Researcher: The target is a ribbon-helix-helix domain-containing protein from an unclassified Azospirillum: MKTNKIAIVFTLCETPMTVELEEEFWDGLQDVAACQNTDLATLVERLNCRRGAESLTSALRMFAISYYRSAAKAQESGAVLLRAN

The starting antibody Fv is: VH: DVQLQESGPSLVKPSQTLSLTCSVTGDSVTSYKWSWIRKFPGNRLEYMGYVNPVGTTYYNPSLKSRISITRDTSKNQYYLDLNSVTTEDTATYYCANINRDYWGQGTLVTVSA VL: DIVLTQSPATLSVTPGNSVSLSCRASQSIYKFLHWYQQKSHESPRLLIKFISESVSGIPSRFSGSGSGTDFTLSINSVETEDFGMYFCQQDVQWPYTFGGGTKLEIK

Where does it sit?

Modeller: VH meets a helical surface around Asp27, Gln30 and Asp31. VL covers the strand bearing Ile6, Ile8 and Phe10, reaching Glu23, Asp39 and Leu40. Antibody residues always carry VH or VL here, target residues do not, and numbering is sequential along each chain. All structures and binding changes are computed, not measured.

Researcher: VH Tyr50 hydrogen-bonds to Asp31, and VH Gly55 grazes Gln75. Do VH Tyr50Met and VH Gly55Glu strengthen the hold?

Modeller: No, predicted binding gets much weaker, with no reliable pose. Methionine lacks the hydroxyl that served Asp31, though either swap could be responsible.

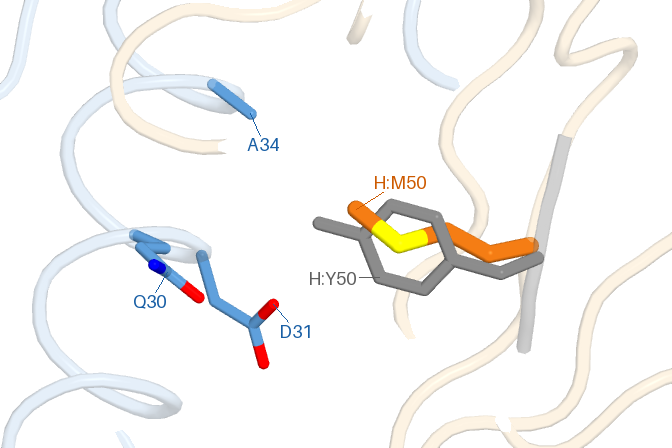
VH Tyr50Met overlaid on the baseline pose near Gln30, Asp31 and Ala34, with the old side chain gray, the new orange and the target blue. The close-ups each come from a single predicted structure, whose polar contacts are dashed; the text follows the consensus of the predictions, so the two can differ.

Researcher: Take VH Tyr32Glu, VH Thr56Ser, VL Phe50Tyr and VL Ser54Thr. VH Tyr32 brushes Glu24 and Asp27, VH Thr56 brushes Tyr67, VL Phe50 rests on Ile6 and Glu23, and VL Ser54 has no steady contact. Is this a weaker binder?

Modeller: Yes, far weaker in the prediction, and its placement is uncertain. Glutamate beside two target acids may be repelled.

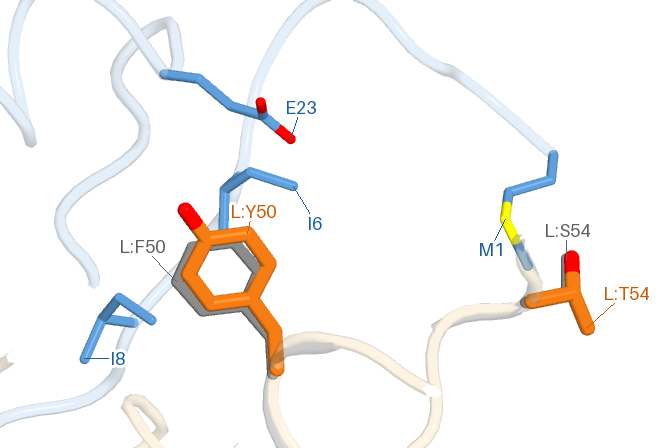
VL Phe50Tyr and VL Ser54Thr overlaid on the baseline pose, with Ile6, Ile8 and Glu23.

Researcher: VH Lys33 contacts Asp27 and Gln30 and salt-bridges Asp31. VL Lys31 touches Ile8 and bonds to Ala7's backbone. Do VH Lys33Glu and VL Lys31Phe, with the peripheral VH Tyr32His and VH Gly55Ile, undermine the baseline?

Modeller: Yes, they are predicted to, leaving no trustworthy pose. Reversing a charge beside Asp27 and Asp31 is a plausible cause.

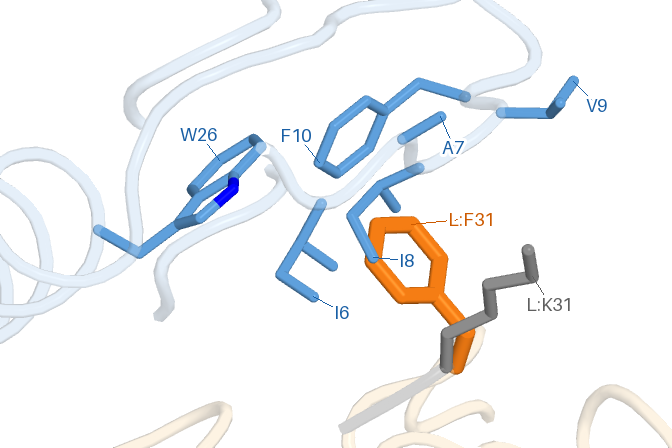
VL Lys31Phe overlaid on the baseline pose beside Ile6, Ala7 and Ile8.

Researcher: VL Tyr30 lies on Phe10 and Ala41, VL Phe32 on Ile8, Trp26 and Leu40. VH Thr56 and VH Thr57 skim the target. Sort VH Thr56Ile, VH Thr57Val, VL Tyr30His and VL Phe32Val: stronger, weaker or no change?

Modeller: No real predicted change, so we keep the baseline. VL His30 keeps only Ala41, VL Val32 just reaches Leu40, and VH Lys33 loses its salt bridge. New packing of VH Ile56 against Ala71 and Gln75 may compensate.

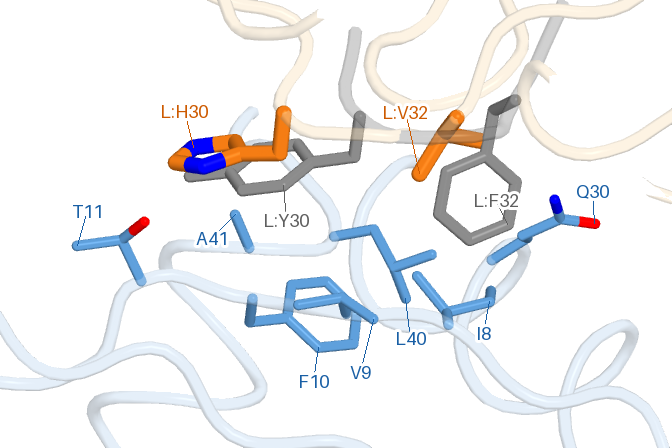
VL Tyr30His and VL Phe32Val near Ile8, Phe10, Leu40 and Ala41.

Researcher: VL Phe32Trp enlarges that ring on Ile8, Trp26 and Leu40, while VL Tyr96Thr shrinks a residue grazing Gln30. Gain, loss or wash?

Modeller: A predicted loss, without a dependable pose. Tryptophan may crowd the patch, but the swaps cannot be separated.

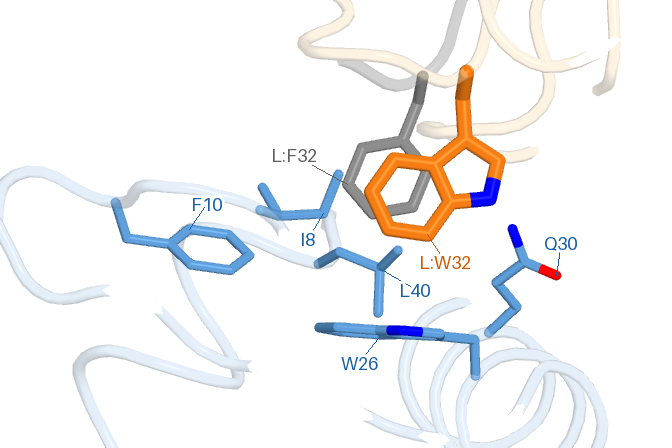
VL Phe32Trp beside Ile8, Trp26 and Leu40.

Researcher: VH Val54 touches Ala71, VL Val92 shares a backbone hydrogen bond with Leu40, and VL Trp94 covers Ala34. Tighter or looser after VH Val54Ser, VL Val92Ile, VL Trp94Phe and, facing Asp31, VH Lys33Tyr?

Modeller: Much looser, by prediction, with no settled pose. Removing a positive charge from that acidic surface may contribute.

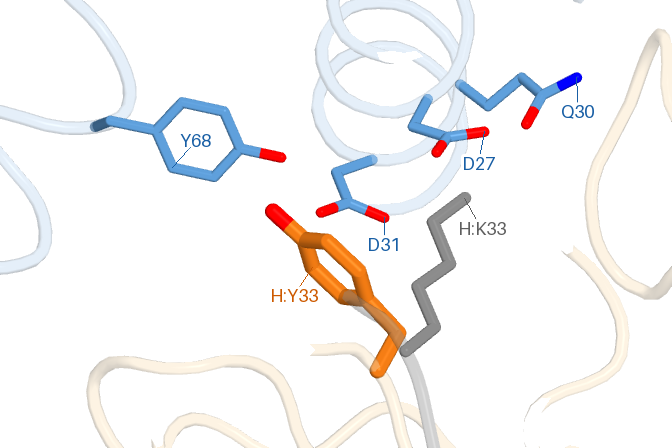
VH Lys33Tyr overlaid on the baseline pose near Asp27, Gln30 and Asp31.

Researcher: VL Gln93 leans on Asp39. Does VL Gln93Phe, with VL Phe32Ile on the Ile8 patch, strengthen the hold?

Modeller: No, modelled binding weakens sharply and the pose is unclear. An earlier mutant tolerated valine at VL 32, so I suspect the nonpolar ring beside Asp39.

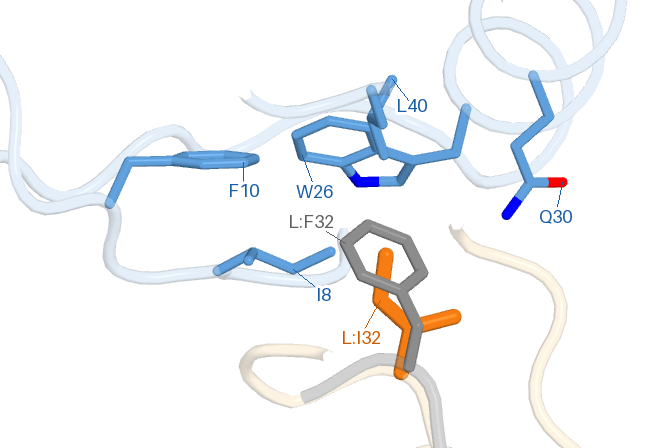
VL Phe32Ile beside Ile8, Trp26 and Leu40.

Researcher: Do VL Tyr30Phe, over Phe10 and Ala41, and VL Val92Arg, at the Leu40 backbone bond, make a weaker binder?

Modeller: No, predicted binding is about unchanged, and neither is kept. VL Phe30 adds Ile8 and VL Arg92 salt-bridges Asp39, but the Leu40 bond and VH Lys33's bond to Gln30 disappear, perhaps cancelling the gains.

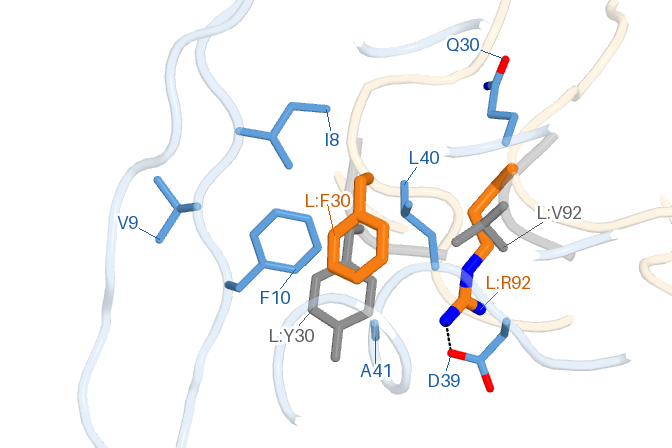
VL Tyr30Phe and VL Val92Arg with Ile8, Phe10, Asp39 and Leu40.

Researcher: VH Pro53 has no regular contact, and VL Gln93 sits against Asp39. Do VH Pro53Arg and VL Gln93Asn undermine the baseline?

Modeller: No, they build on it with a large predicted gain, making this the new baseline. The pose shifts. VL Asn93 keeps Asp39 and bonds to Leu40's backbone as VL Val92 lets go, while VH Arg53 grazes Glu24. The shorter amide may fit this loop better, though either swap could drive the gain.

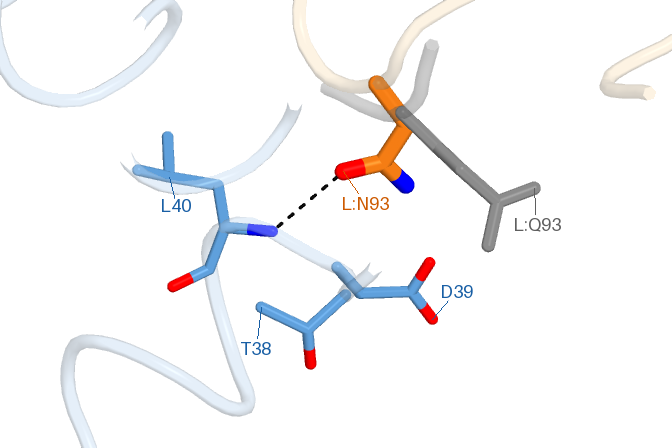
VL Gln93Asn beside Thr38, Asp39 and Leu40.

Researcher: VH Val54 now touches Tyr68 and Ala72, and VH Asn99 hydrogen-bonds to Asp27. Which bin for VH Val54Phe with VH Asn99Arg: stronger, weaker or unchanged?

Modeller: A stronger predicted binder, and both carry forward. VH Phe54 adds Ala71. VH Arg99 salt-bridges Glu23 and Asp27 and bonds to Gln30. Broader packing and matched charges probably outweigh two lost links, VH Lys33 to Asp31 and VH Tyr58 to Tyr67.

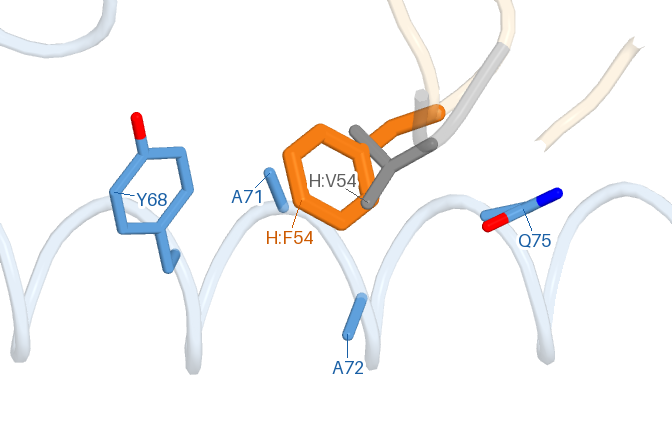
VH Val54Phe against Tyr68, Ala71 and Ala72.

Researcher: VH Arg99Asn reverts that arginine, and VL Asn93Leu replaces the amide now bonded to Asp39 and Leu40. Gain, loss or wash?

Modeller: A large predicted loss. The pose moves, VH Asn99 hardly reaches Asp27, and VL Leu93 touches Asp39 without hydrogen bonding. Both sets of lost polar links probably matter.

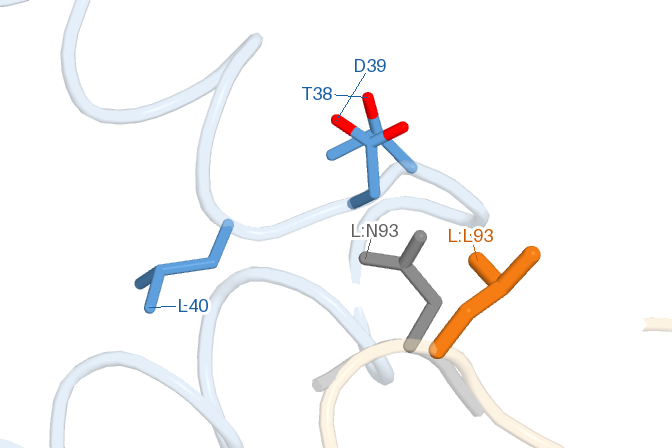
VL Asn93Leu beside Thr38, Asp39 and Leu40.

Researcher: VL Phe32 contacts Ile8, Trp26, Gln30 and Leu40, and VL Phe50 contacts Ile6 and Glu23. Tighter or looser with VL Phe32Tyr and VL Phe50Tyr?

Modeller: Neither, really, in the prediction, so the baseline stands. VL Tyr50 gains a hydrogen bond to Glu23, while VL Tyr32 gives up Trp26 and Leu40, possibly an even trade.

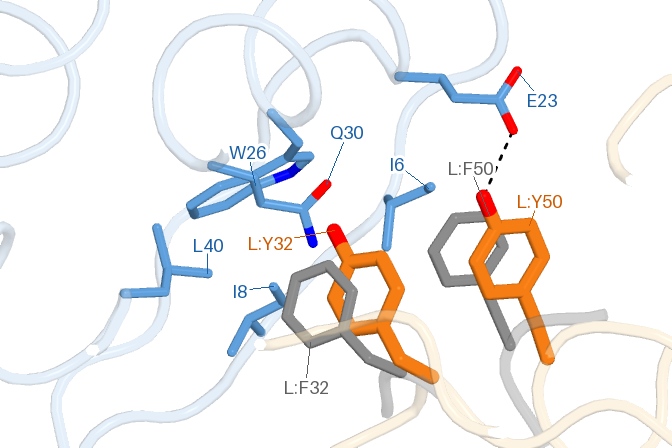
VL Phe32Tyr and VL Phe50Tyr with Ile6, Ile8, Glu23 and Trp26.

Researcher: VH Arg53 skims Glu24, Tyr68 and Gln75. VL Glu53 bonds to Asn4, VL Val92 touches Leu40, and VL Phe50 spans Ile6 and Glu23. Do VH Arg53Tyr, VL Phe50Met, VL Glu53Gln and VL Val92Leu strengthen the hold?

Modeller: No, expected binding gets much weaker. VH Tyr53 settles on Tyr68, but VL Met50 loses Glu23, VL Gln53 loses Asn4, and VL Asn93 drops its Asp39 bond. These losses may add up.

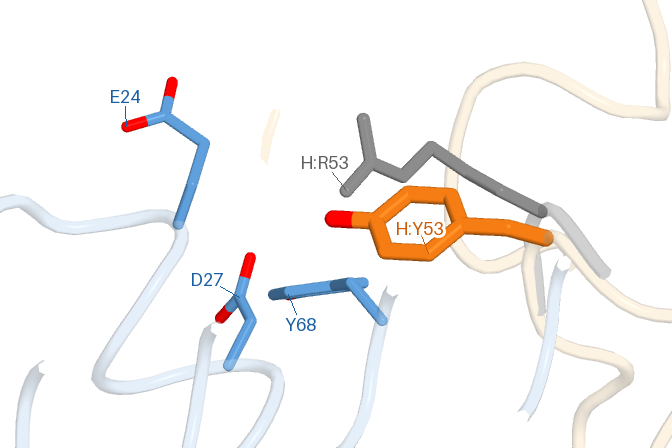
VH Arg53Tyr near Glu24, Asp27 and Tyr68.

Researcher: Consider VH Tyr50Lys at Asp31, VL Tyr30Asp over Ile8, Phe10 and Ala41, VL Phe50Tyr at Ile6 and Glu23, and VL Glu53Tyr at Asn4. A weaker binder?

Modeller: Yes, predicted to be much weaker, although VH Lys50 salt-bridges Asp31 and both new tyrosines form hydrogen bonds. VL Asp30 retains only glancing contact, and VL Asn93 loses both hydrogen bonds. A small acid probably suits that hydrophobic patch poorly.

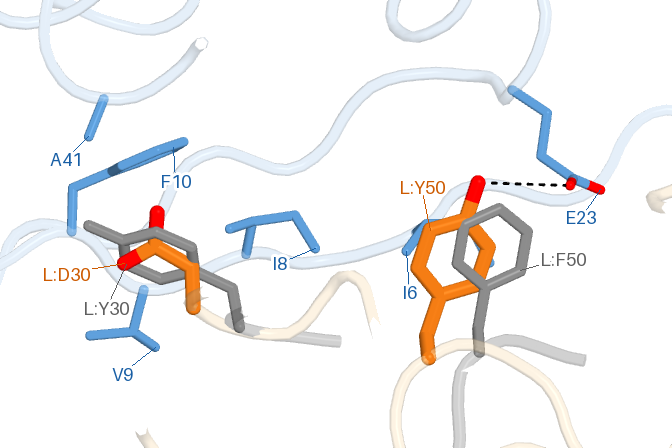
VL Tyr30Asp and VL Phe50Tyr with Ile6, Ile8, Phe10 and Glu23.

Researcher: VH Asn52 bonds to Asp31 and Tyr67, VL Trp94 covers Ala34, and VH Thr56 and VL Ile51 lack steady contacts. Do VH Asn52Phe, VH Thr56Asn, VL Ile51Ala and VL Trp94Ala undermine the baseline?

Modeller: No, they improve predicted binding, and all are kept. In a shifted pose, VH Phe52 lies against Asp27, Asp31 and Tyr68, while VH Asn56 takes over both hydrogen bonds. VL Ala94 still touches Ala34, and VL Ala51 stays clear. Adding packing while preserving those bonds may explain the gain.

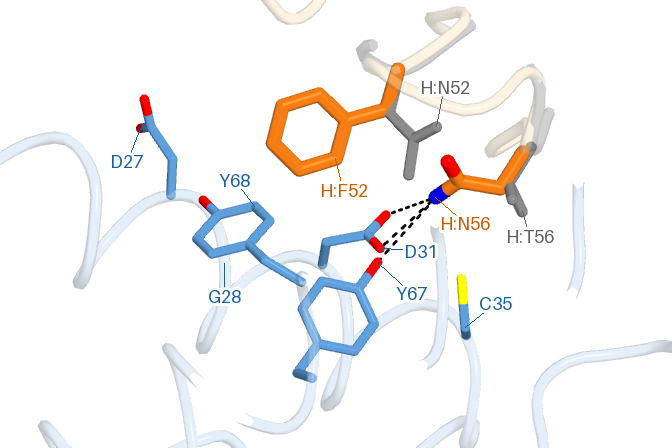
VH Asn52Phe and VH Thr56Asn with Asp27, Asp31, Tyr67 and Tyr68.

Researcher: Which design comes out best?

Modeller: That last mutant, with a confidently modelled interface and far stronger predicted binding than the start: VH: DVQLQESGPSLVKPSQTLSLTCSVTGDSVTSYKWSWIRKFPGNRLEYMGYVFRFGNTYYNPSLKSRISITRDTSKNQYYLDLNSVTTEDTATYYCANIRRDYWGQGTLVTVSA VL: DIVLTQSPATLSVTPGNSVSLSCRASQSIYKFLHWYQQKSHESPRLLIKFASESVSGIPSRFSGSGSGTDFTLSINSVETEDFGMYFCQQDVNAPYTFGGGTKLEIK

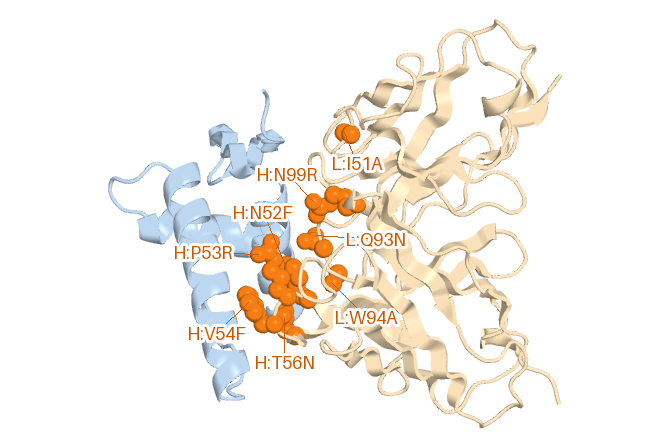
The final complex, target pale blue and binder pale orange, with side chains that differ from the start as orange spheres.

Researcher: What does this target want?

Modeller: Since the swaps came in groups, single positions remain inferences. The predictions favor positive side chains at VH 33 and VH 99, facing the acidic helix around Glu23 and Asp27. They favor hydrogen-bond donors at VH 50 and VH 56 for Asp31, aromatic rings at VH 52 and VH 54 along Tyr68 to Ala72, and arginine beside them at VH 53. Rings at VL 30, VL 32 and VL 50 cover the hydrophobic strand, and a short amide at VL 93 suits Asp39 and Leu40's backbone.

They argue against acids facing the acidic helix or Phe10, nonpolar residues at VL 93, and buying a new salt bridge at the cost of existing packing and backbone bonds.